# Refining a nanobody against a Papilio odorant-binding protein

An aspartate on one helix of the target sits beside a loop carrying a leucine and a tyrosine, placing a negative charge at the edge of a largely nonpolar surface. The target is general odorant-binding protein 83a-like from Papilio, possibly a single domain of it, and the binder is a nanobody. All structures and binding effects here are computed rather than measured, and may be mistaken.

Target sequence: MQISAILICLLVIQGSQVHATFKRGILECVEESKVSPQLVLQVTSGNWDVREDYRLKVWALCLLLKAKMMSKDGVFHLDVALTGVPENERRTVDKAIDDCLYKTIHKPEETAWHFLRCYHKNHPKYSFL

Starting nanobody: DVQLVESGGGLVQPGGSLRLSCAASGRTYSSAYMGWFRQAPGKAREFVVAIFRSGRTDDAVSLEGRFTISRDNAKNTVYLQINSLRPEDTAVYYCASLTGYGPGLASNPSAYDYWGQGTLVTVSS

Predicted structure:
């Protein structure tokens, strides 16, 4: 069983720039997207079976843009996503990303939300959240 | 930096078959797609087929399934099997690598980051 992105973040919160960036992105993107903070709390605590909400998709896109894992034209950058992944996890993470993104999705916010949900809903060992 | 080297091109008879190879080296773990393109003289580079890291494939509908991509992970090599060769298949065939996902990327030559030198396939009359 994988620890949710929220729990992983909480376990490693020690003032690290990675943790600070992660925490700041979650809250900044709530403000930018106007999504319900309660909905985001459910998602980041591991509940990916929430009702779809357009603002949640905008929130997802905001996160990936800030991490530079996506560009504004909707391209997901696998090389950027893998840069922060430990060497021994890269093959597993690589396959999981590919399983989620091999199909073309036209709208950037749909791609971003689909990636976050698809990748995290089975509680992977390595979490981006 | 991914380096790609194609091989296996040559002169073949109509109706024949040919297998092209693309040996990859360098940072191959960052490649989202490996693809084959071809370019006949005086024509634009044309998408043939791509393989994702998952093993799923995407091929050009107009080629009627005559082109099959596969890979051997142990050799970091991607193959293109060409069957039922026709004179219009005469072209330089290129292997390419792409590090991102997005709409239309696999079939768009401008999106690919790394390219091989090409290997010529000539189908005689």
């Amino acid at each position: 069983m994988q620890i949710s992105a929220i729990l992983i973040c909480l376990l490693v919160i020690q003032g690290s720039q990675v943790h600070a960036t992660f925490k700041r992105g979650i809250l900044e993107c709530v403000e930018e997207s106007k999504v319900s903070p309660q909905l985001v709390l459910q998602v980041t605590s591991g509940n990916w079976d929430v009702r779809e909400d357009y603002r949640l998709k905008v929130w997802a896109l905001c996160l990936l843009l800030k991490a530079k894992m996506m560009s504004k034209d909707g391209v997901f950058h696998l090389d950027v996503a893998l840069t922060g992944v430990p060497e021994n996890e890269r093959r597993t993470v690589d396959k999981a990303i590919d399983d989620c993104l091999y199909k073309t999705i036209h709208k950037p916010e749909e791609t971003a939300w689909h990636f976050l949900r698809c990748y995290h809903k089975n509680h992977p060992k390595y979490s981006f959240l | 930096d991914v380096q790609l080297v194609e091989s296996g091109g040559g002169l073949v008879q109509p109706g024949g078959s040919l297998r092209l190879s693309c040996a990859a080296s360098g940072r191959t773990y960052s490649s989202a797609y490996m693809g084959w393109f071809r370019q006949a003289p005086g024509k634009a580079r044309e998408f043939v087929v791509a393989i994702f890291r998952s093993g799923r494939t995407d091929d050009a509908v107009s080629l009627e399934g005559r082109f099959t991509i596969s890979r051997d992970n142990a050799k970091n090599t991607v193959y293109l099997q060409i069957n039922s060769l026709r004179p219009e298949d005469t072209a330089v065939y290129y292997c390419a690598s792409l590090t991102g996902y997005g709409p239309g990327l696999a079939s768009n030559p401008s999106a690919y980051d790394y390219w091989g030198q090409g290997t010529l396939v000539t189908v005689s009359s």

Numbering runs sequentially along each chain, with no antibody scheme, which makes that aspartate D98. Each step applies substitutions to the reference, the best design so far, and is compared with it.

## Step 1: S54F, R56D and Y101L

In the binder's CDR2, S54 hydrogen-bonds to target D98 and R56 to target Y102. In CDR3, Y101 pairs its backbone with target F76, hydrogen-bonds to D98 and nestles among target F76, L78, L101 and Y102.

Replacing all three is a predicted loss, and the complex can no longer be modelled with confidence. The new side chains cannot donate the old hydrogen bonds, but no single substitution can be blamed.

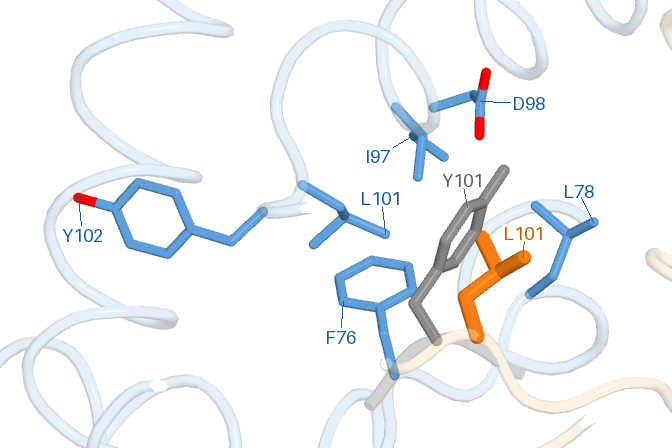
Binder Y101L near target F76, L78, D98, L101 and Y102, with the old side chain gray, the new one orange and target residues blue. Only one of the repeated predictions is pictured each time, with dashes for its possible hydrogen bonds; only those that persist from model to model count as bonds in the text.

## Step 2: S54E

Binder S54, which bonds to target D98 through both backbone and side chain, now changes alone, to glutamate.

The variant is inferior by the score and has no reliable placement. Glutamate probably both crowds and repels an aspartate that a small hydroxyl suits well.

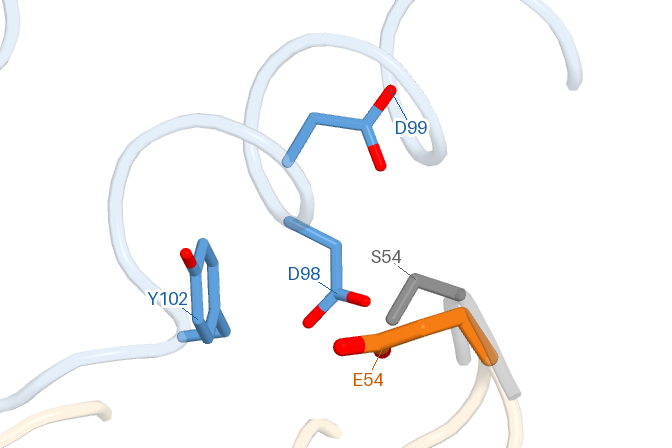
Binder S54E with target D98, D99 and Y102.

## Step 3: S31A, A32L and G102N

These binder residues only graze the target: S31 at L78, A32 at L78 and D98, and G102 in CDR3 at G74.

The combination is predicted to weaken binding, and its geometry is uncertain. Leucine or asparagine may overfill a tight space, or CDR3 may need the flexibility of glycine; this step cannot separate those possibilities.

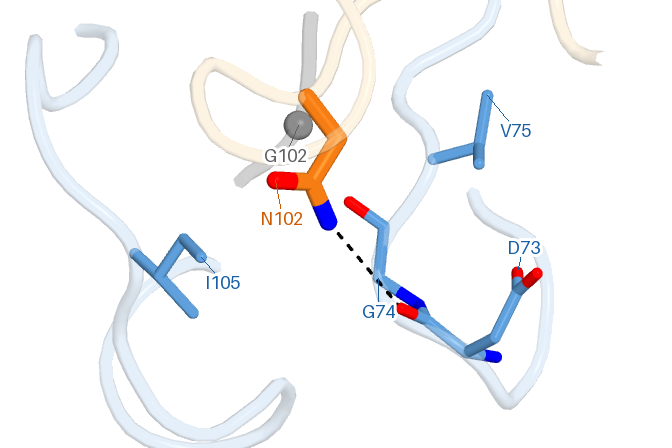
Binder G102N with target D73, G74, V75 and I105.

## Step 4: Y101W

Tryptophan replaces binder Y101, the ring lying among target F76, L78, L101 and Y102 and bonded to D98.

The result is a predicted loss, without a trustworthy model of the complex. Tryptophan is still aromatic, but it is wider and lacks the hydroxyl. The site seems to need tyrosine's particular shape and polar tip, which the leucine of step 1 also lacks.

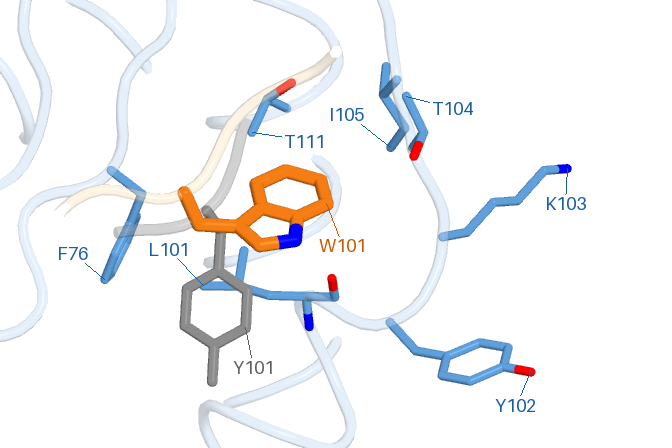
Binder Y101W with target F76, L101, Y102 and T104.

## Step 5: S30R

Binder S30, in CDR1, brushes target L78 and D79 and becomes arginine.

The score is essentially unchanged, so the starting design remains the reference. R30 rests against D79 without forming a salt bridge, while binder P103 loses contact with target H106. Bringing opposite charges near each other does not guarantee a useful pairing.

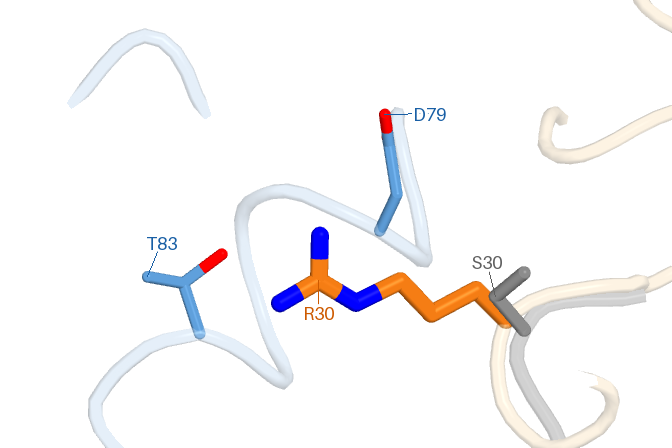
Binder S30R with target D79 and T83.

## Step 6: F52R

Binder F52, in CDR2, leans on target Y102. Arginine takes its place.

This design is superior by the score and becomes the reference. R52 keeps the contact with Y102 and adds hydrogen bonds to the backbone of target L101 and Y102. The likely advantage is that arginine can lie along a ring while also donating to backbone carbonyls, which phenylalanine cannot do.

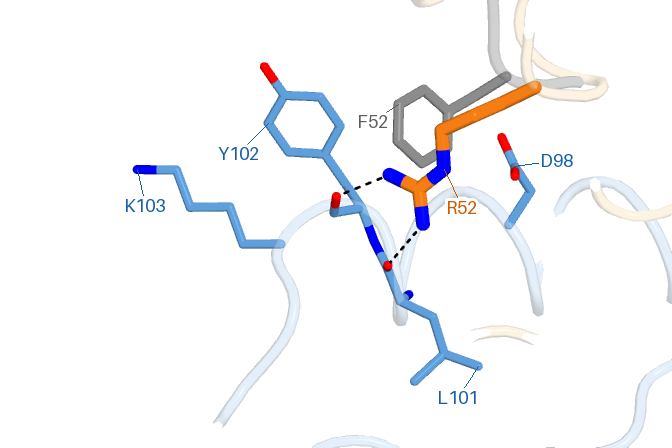
Binder F52R with target D98, L101, Y102 and K103.

## Step 7: S30G

In the new reference, binder S30 lies against target D79. Glycine removes its side chain.

The substitution is a predicted gain and is carried forward. G30 makes only light contact with target L78, D79, L82 and D94, so direct contacts do not explain the result. Glycine may let CDR1 settle in a way that neither serine nor arginine allows.

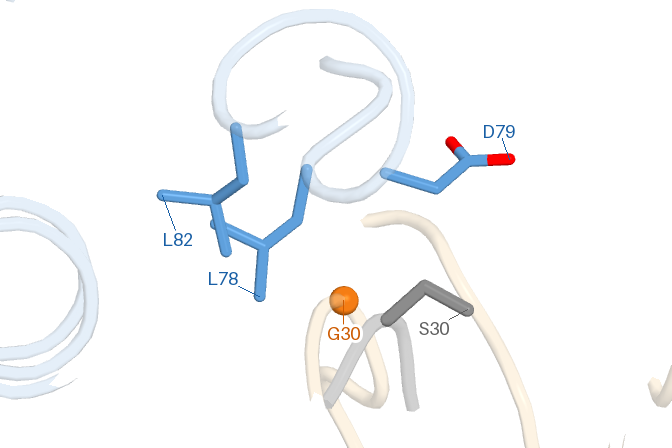
Binder S30G with target L78, D79 and L82.

## Step 8: R53L, T99R and L105I

Binder R53 forms a salt bridge with target D94. In CDR3, T99 pairs its backbone with target L78 and touches D79, while L105 covers target V75.

Together, the substitutions are predicted to weaken binding, and the reference stands. L53 still touches D94 without the charge pairing, R99 gains a salt bridge to D79, and I105 stays on V75. Elsewhere, binder N73 gains a backbone hydrogen bond to target R91, but binder R52 loses its bonds to the target backbone. That disturbance may outweigh the additions, though its source is unclear.

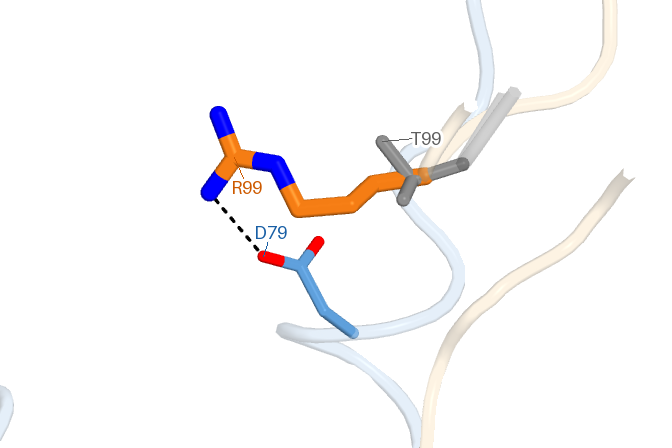
Binder T99R with target D79.

## Step 9: R53L, D58N and G100L

Binder R53, paired with target D94, again becomes leucine. This time its companions are binder D58, which skims target Y102 and K103, and G100, which lies loosely over target V75 through L78.

The trio is predicted to strengthen binding, and all three enter the reference. L53 spreads across target D94, K95 and D98, L100 sits against target V75 and H77, and N58 has no persistent contact. In CDR1, T28 and Y29 gain hydrogen bonds to target R91 and R90, respectively.

Closer nonpolar packing is a plausible cause, since even charged residues offer carbon surfaces to a leucine. The credit belongs to the group, however: R53L is also part of the predicted loss in step 8.

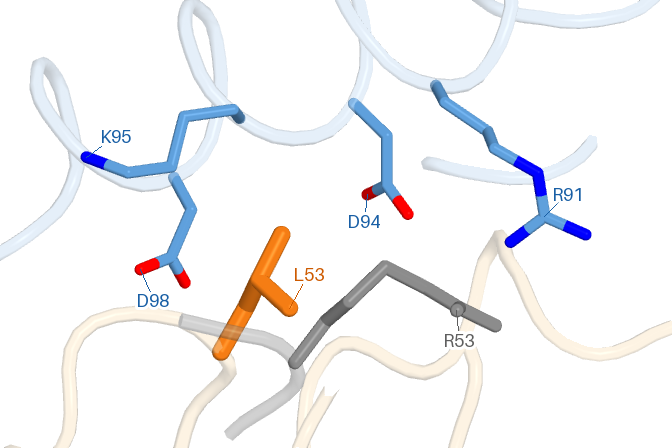
Binder R53L with target R91, D94, K95 and D98.

## Step 10: T99R

Binder T99, backbone-bonded to target L78 and touching D79, now becomes arginine on its own.

The design is about level by the score, and threonine stays. R99 preserves the backbone bond and adds the salt bridge to D79. The cost of stripping water from the charges and fixing a flexible side chain may cancel the attraction.

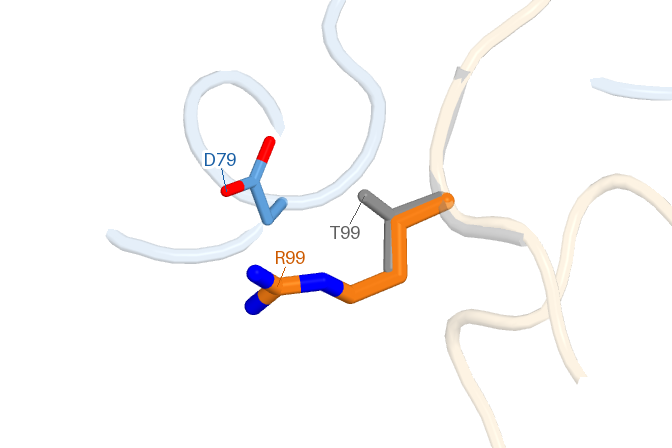
Binder T99R with target D79.

## Step 11: L53Y

Binder L53, which spans target D94, K95 and D98, gives way to tyrosine.

The variant is inferior by the score. Y53 keeps K95 and D98 but loses D94, suggesting that a large, rigid ring follows this helix surface less well than leucine does.

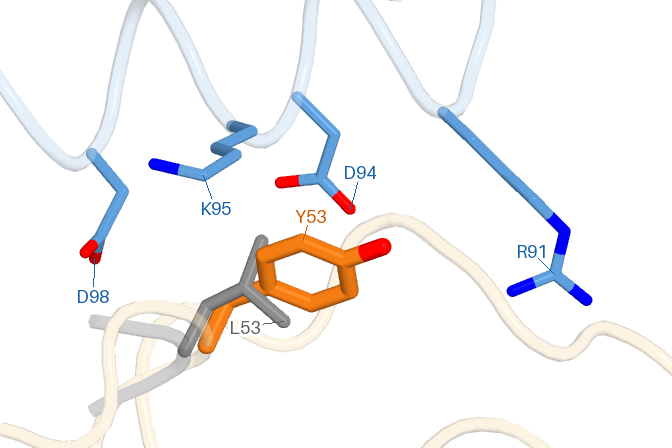
Binder L53Y with target R91, D94, K95 and D98.

## Step 12: R52K

In the current reference, binder R52 forms a salt bridge with target D98, lies against D98 and Y102, and bonds to the backbone of target D98, L101 and Y102. Lysine keeps its positive charge.

The predicted loss is large. K52 retains contact with D98 and the bond to L101, but the salt bridge and remaining interactions disappear. Binder T28 also releases target R91, which binder N73 picks up. Charge alone appears insufficient: arginine's flat guanidinium group can donate to several acceptors across a wider span than lysine's compact tip.

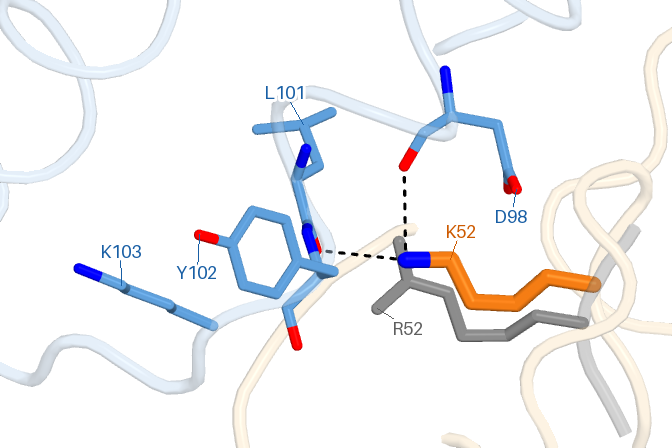
Binder R52K with target D98, L101, Y102 and K103.

## Step 13: G30L, T99W and Y101F

Binder G30 by now makes a backbone hydrogen bond to target D94. T99 and Y101 pair with the backbone of target L78 and F76, and Y101 also bonds to D98.

This combination is far inferior by the score and yields no dependable binding geometry. It adds bulk at 30 and 99 and removes the hydroxyl at 101. Any of these could matter, so the step does not isolate the hydroxyl's value.

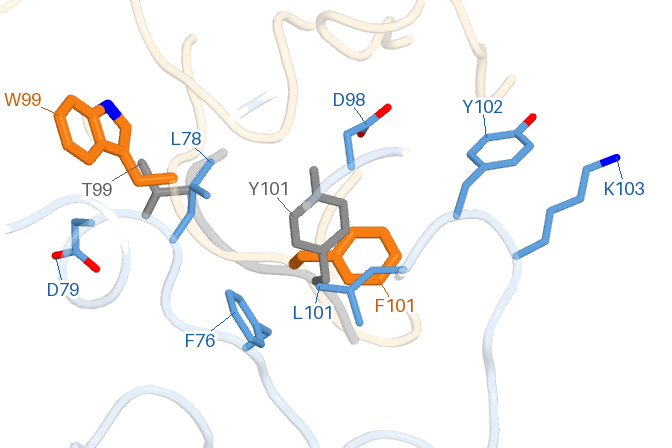
Binder Y101F and T99W with target F76, L78, D79, D98, L101 and Y102.

## Step 14: L105I

Binder L105, resting on target V75, becomes its isomer isoleucine.

Predicted binding hardly changes, and leucine is retained. I105 touches V75 more lightly, and binder R52 no longer lies against target Y102. The position seems to tolerate a different shape when size and nonpolar character are preserved.

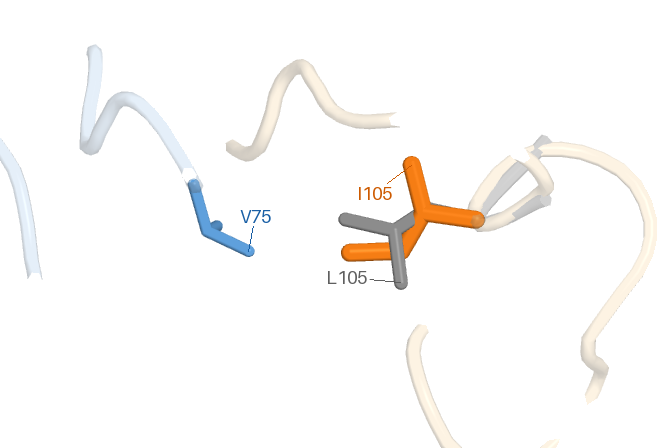
Binder L105I with target V75.

## Step 15: L105G

Glycine now removes the side chain that binder L105 lays on target V75.

This is predicted to weaken binding greatly, leaving the nanobody's placement in doubt. Read alongside step 14, it suggests that nonpolar bulk matters here, whether to cover V75, to support the shape of CDR3, or both.

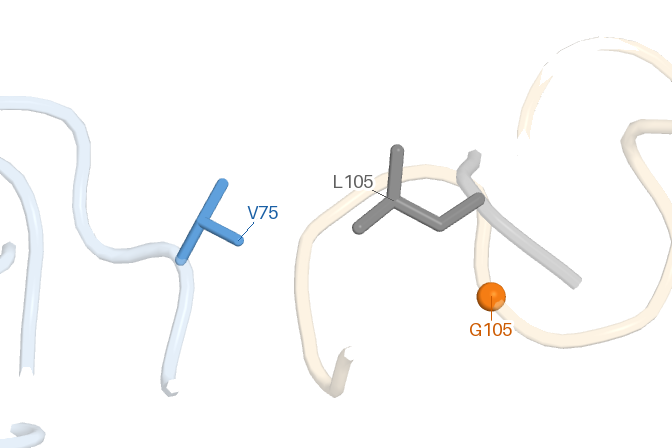
Binder L105G with target V75.

## Step 16: G30R

Binder G30, with its backbone bond to target D94, becomes arginine.

The outcome is a large predicted loss. R30 touches D94 without that bond and brings its positive charge close to target R91. Binder T28 loses its bond to R91, and binder T99 its contact with target D79.

Arginine makes little difference in step 5, but there it replaces serine in a different reference. Here it probably both forfeits glycine's advantage and disturbs a CDR1 that now engages R91.

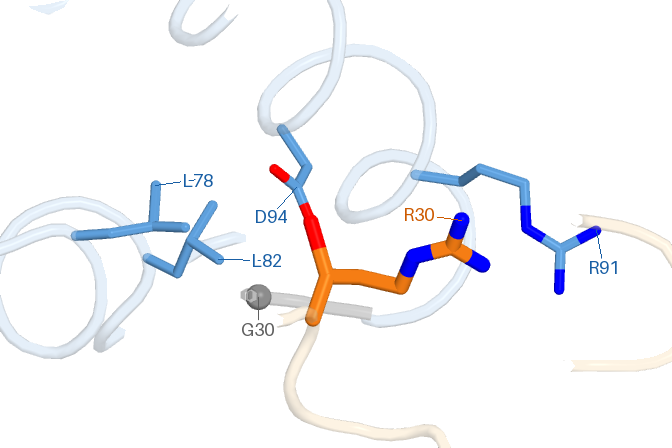
Binder G30R with target L78, L82, R91 and D94.

## The final design

The overall best is the design from step 9, carrying S30G, F52R, R53L, D58N and G100L. It is far superior to the start by the score, and its interface is modelled with confidence.

Final nanobody: DVQLVESGGGLVQPGGSLRLSCAASGRTYGSAYMGWFRQAPGKAREFVVAIRLSGRTNDAVSLEGRFTISRDNAKNTVYLQINSLRPEDTAVYYCASLTLYGPGLASNPSAYDYWGQGTLVTVSS

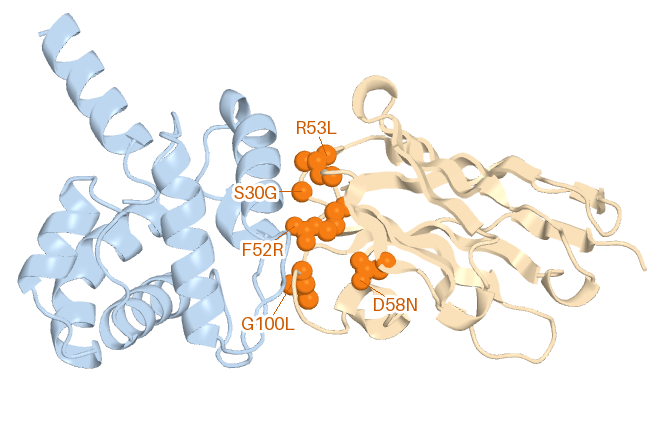
The whole final complex, with the target pale blue, the binder pale orange and side chains that differ from the start as orange spheres.

## What this target wants from a binder

The predictions favor surrounding target D98 with hydrogen-bond donors: arginine at binder 52, which also reaches the neighbouring target backbone, a small serine at 54, and tyrosine at 101, which also fits among target F76, L78 and L101.

They favor a CDR3 that pairs its backbone with target F76 and L78 and covers V75 with leucine or isoleucine at binder 105. Leucines at binder 53 and 100 suit the model too, although their benefit appears only within a combination. In CDR1, glycine is preferred at 30, with T28 and Y29 reaching target R91 and R90.

The predictions argue against an acid at binder 54, lysine at 52, tyrosine at 53, tryptophan at 101, glycine at 105, and arginine at 30 once CDR1 lies close to target R91. An added salt bridge to target D79 brings no predicted benefit.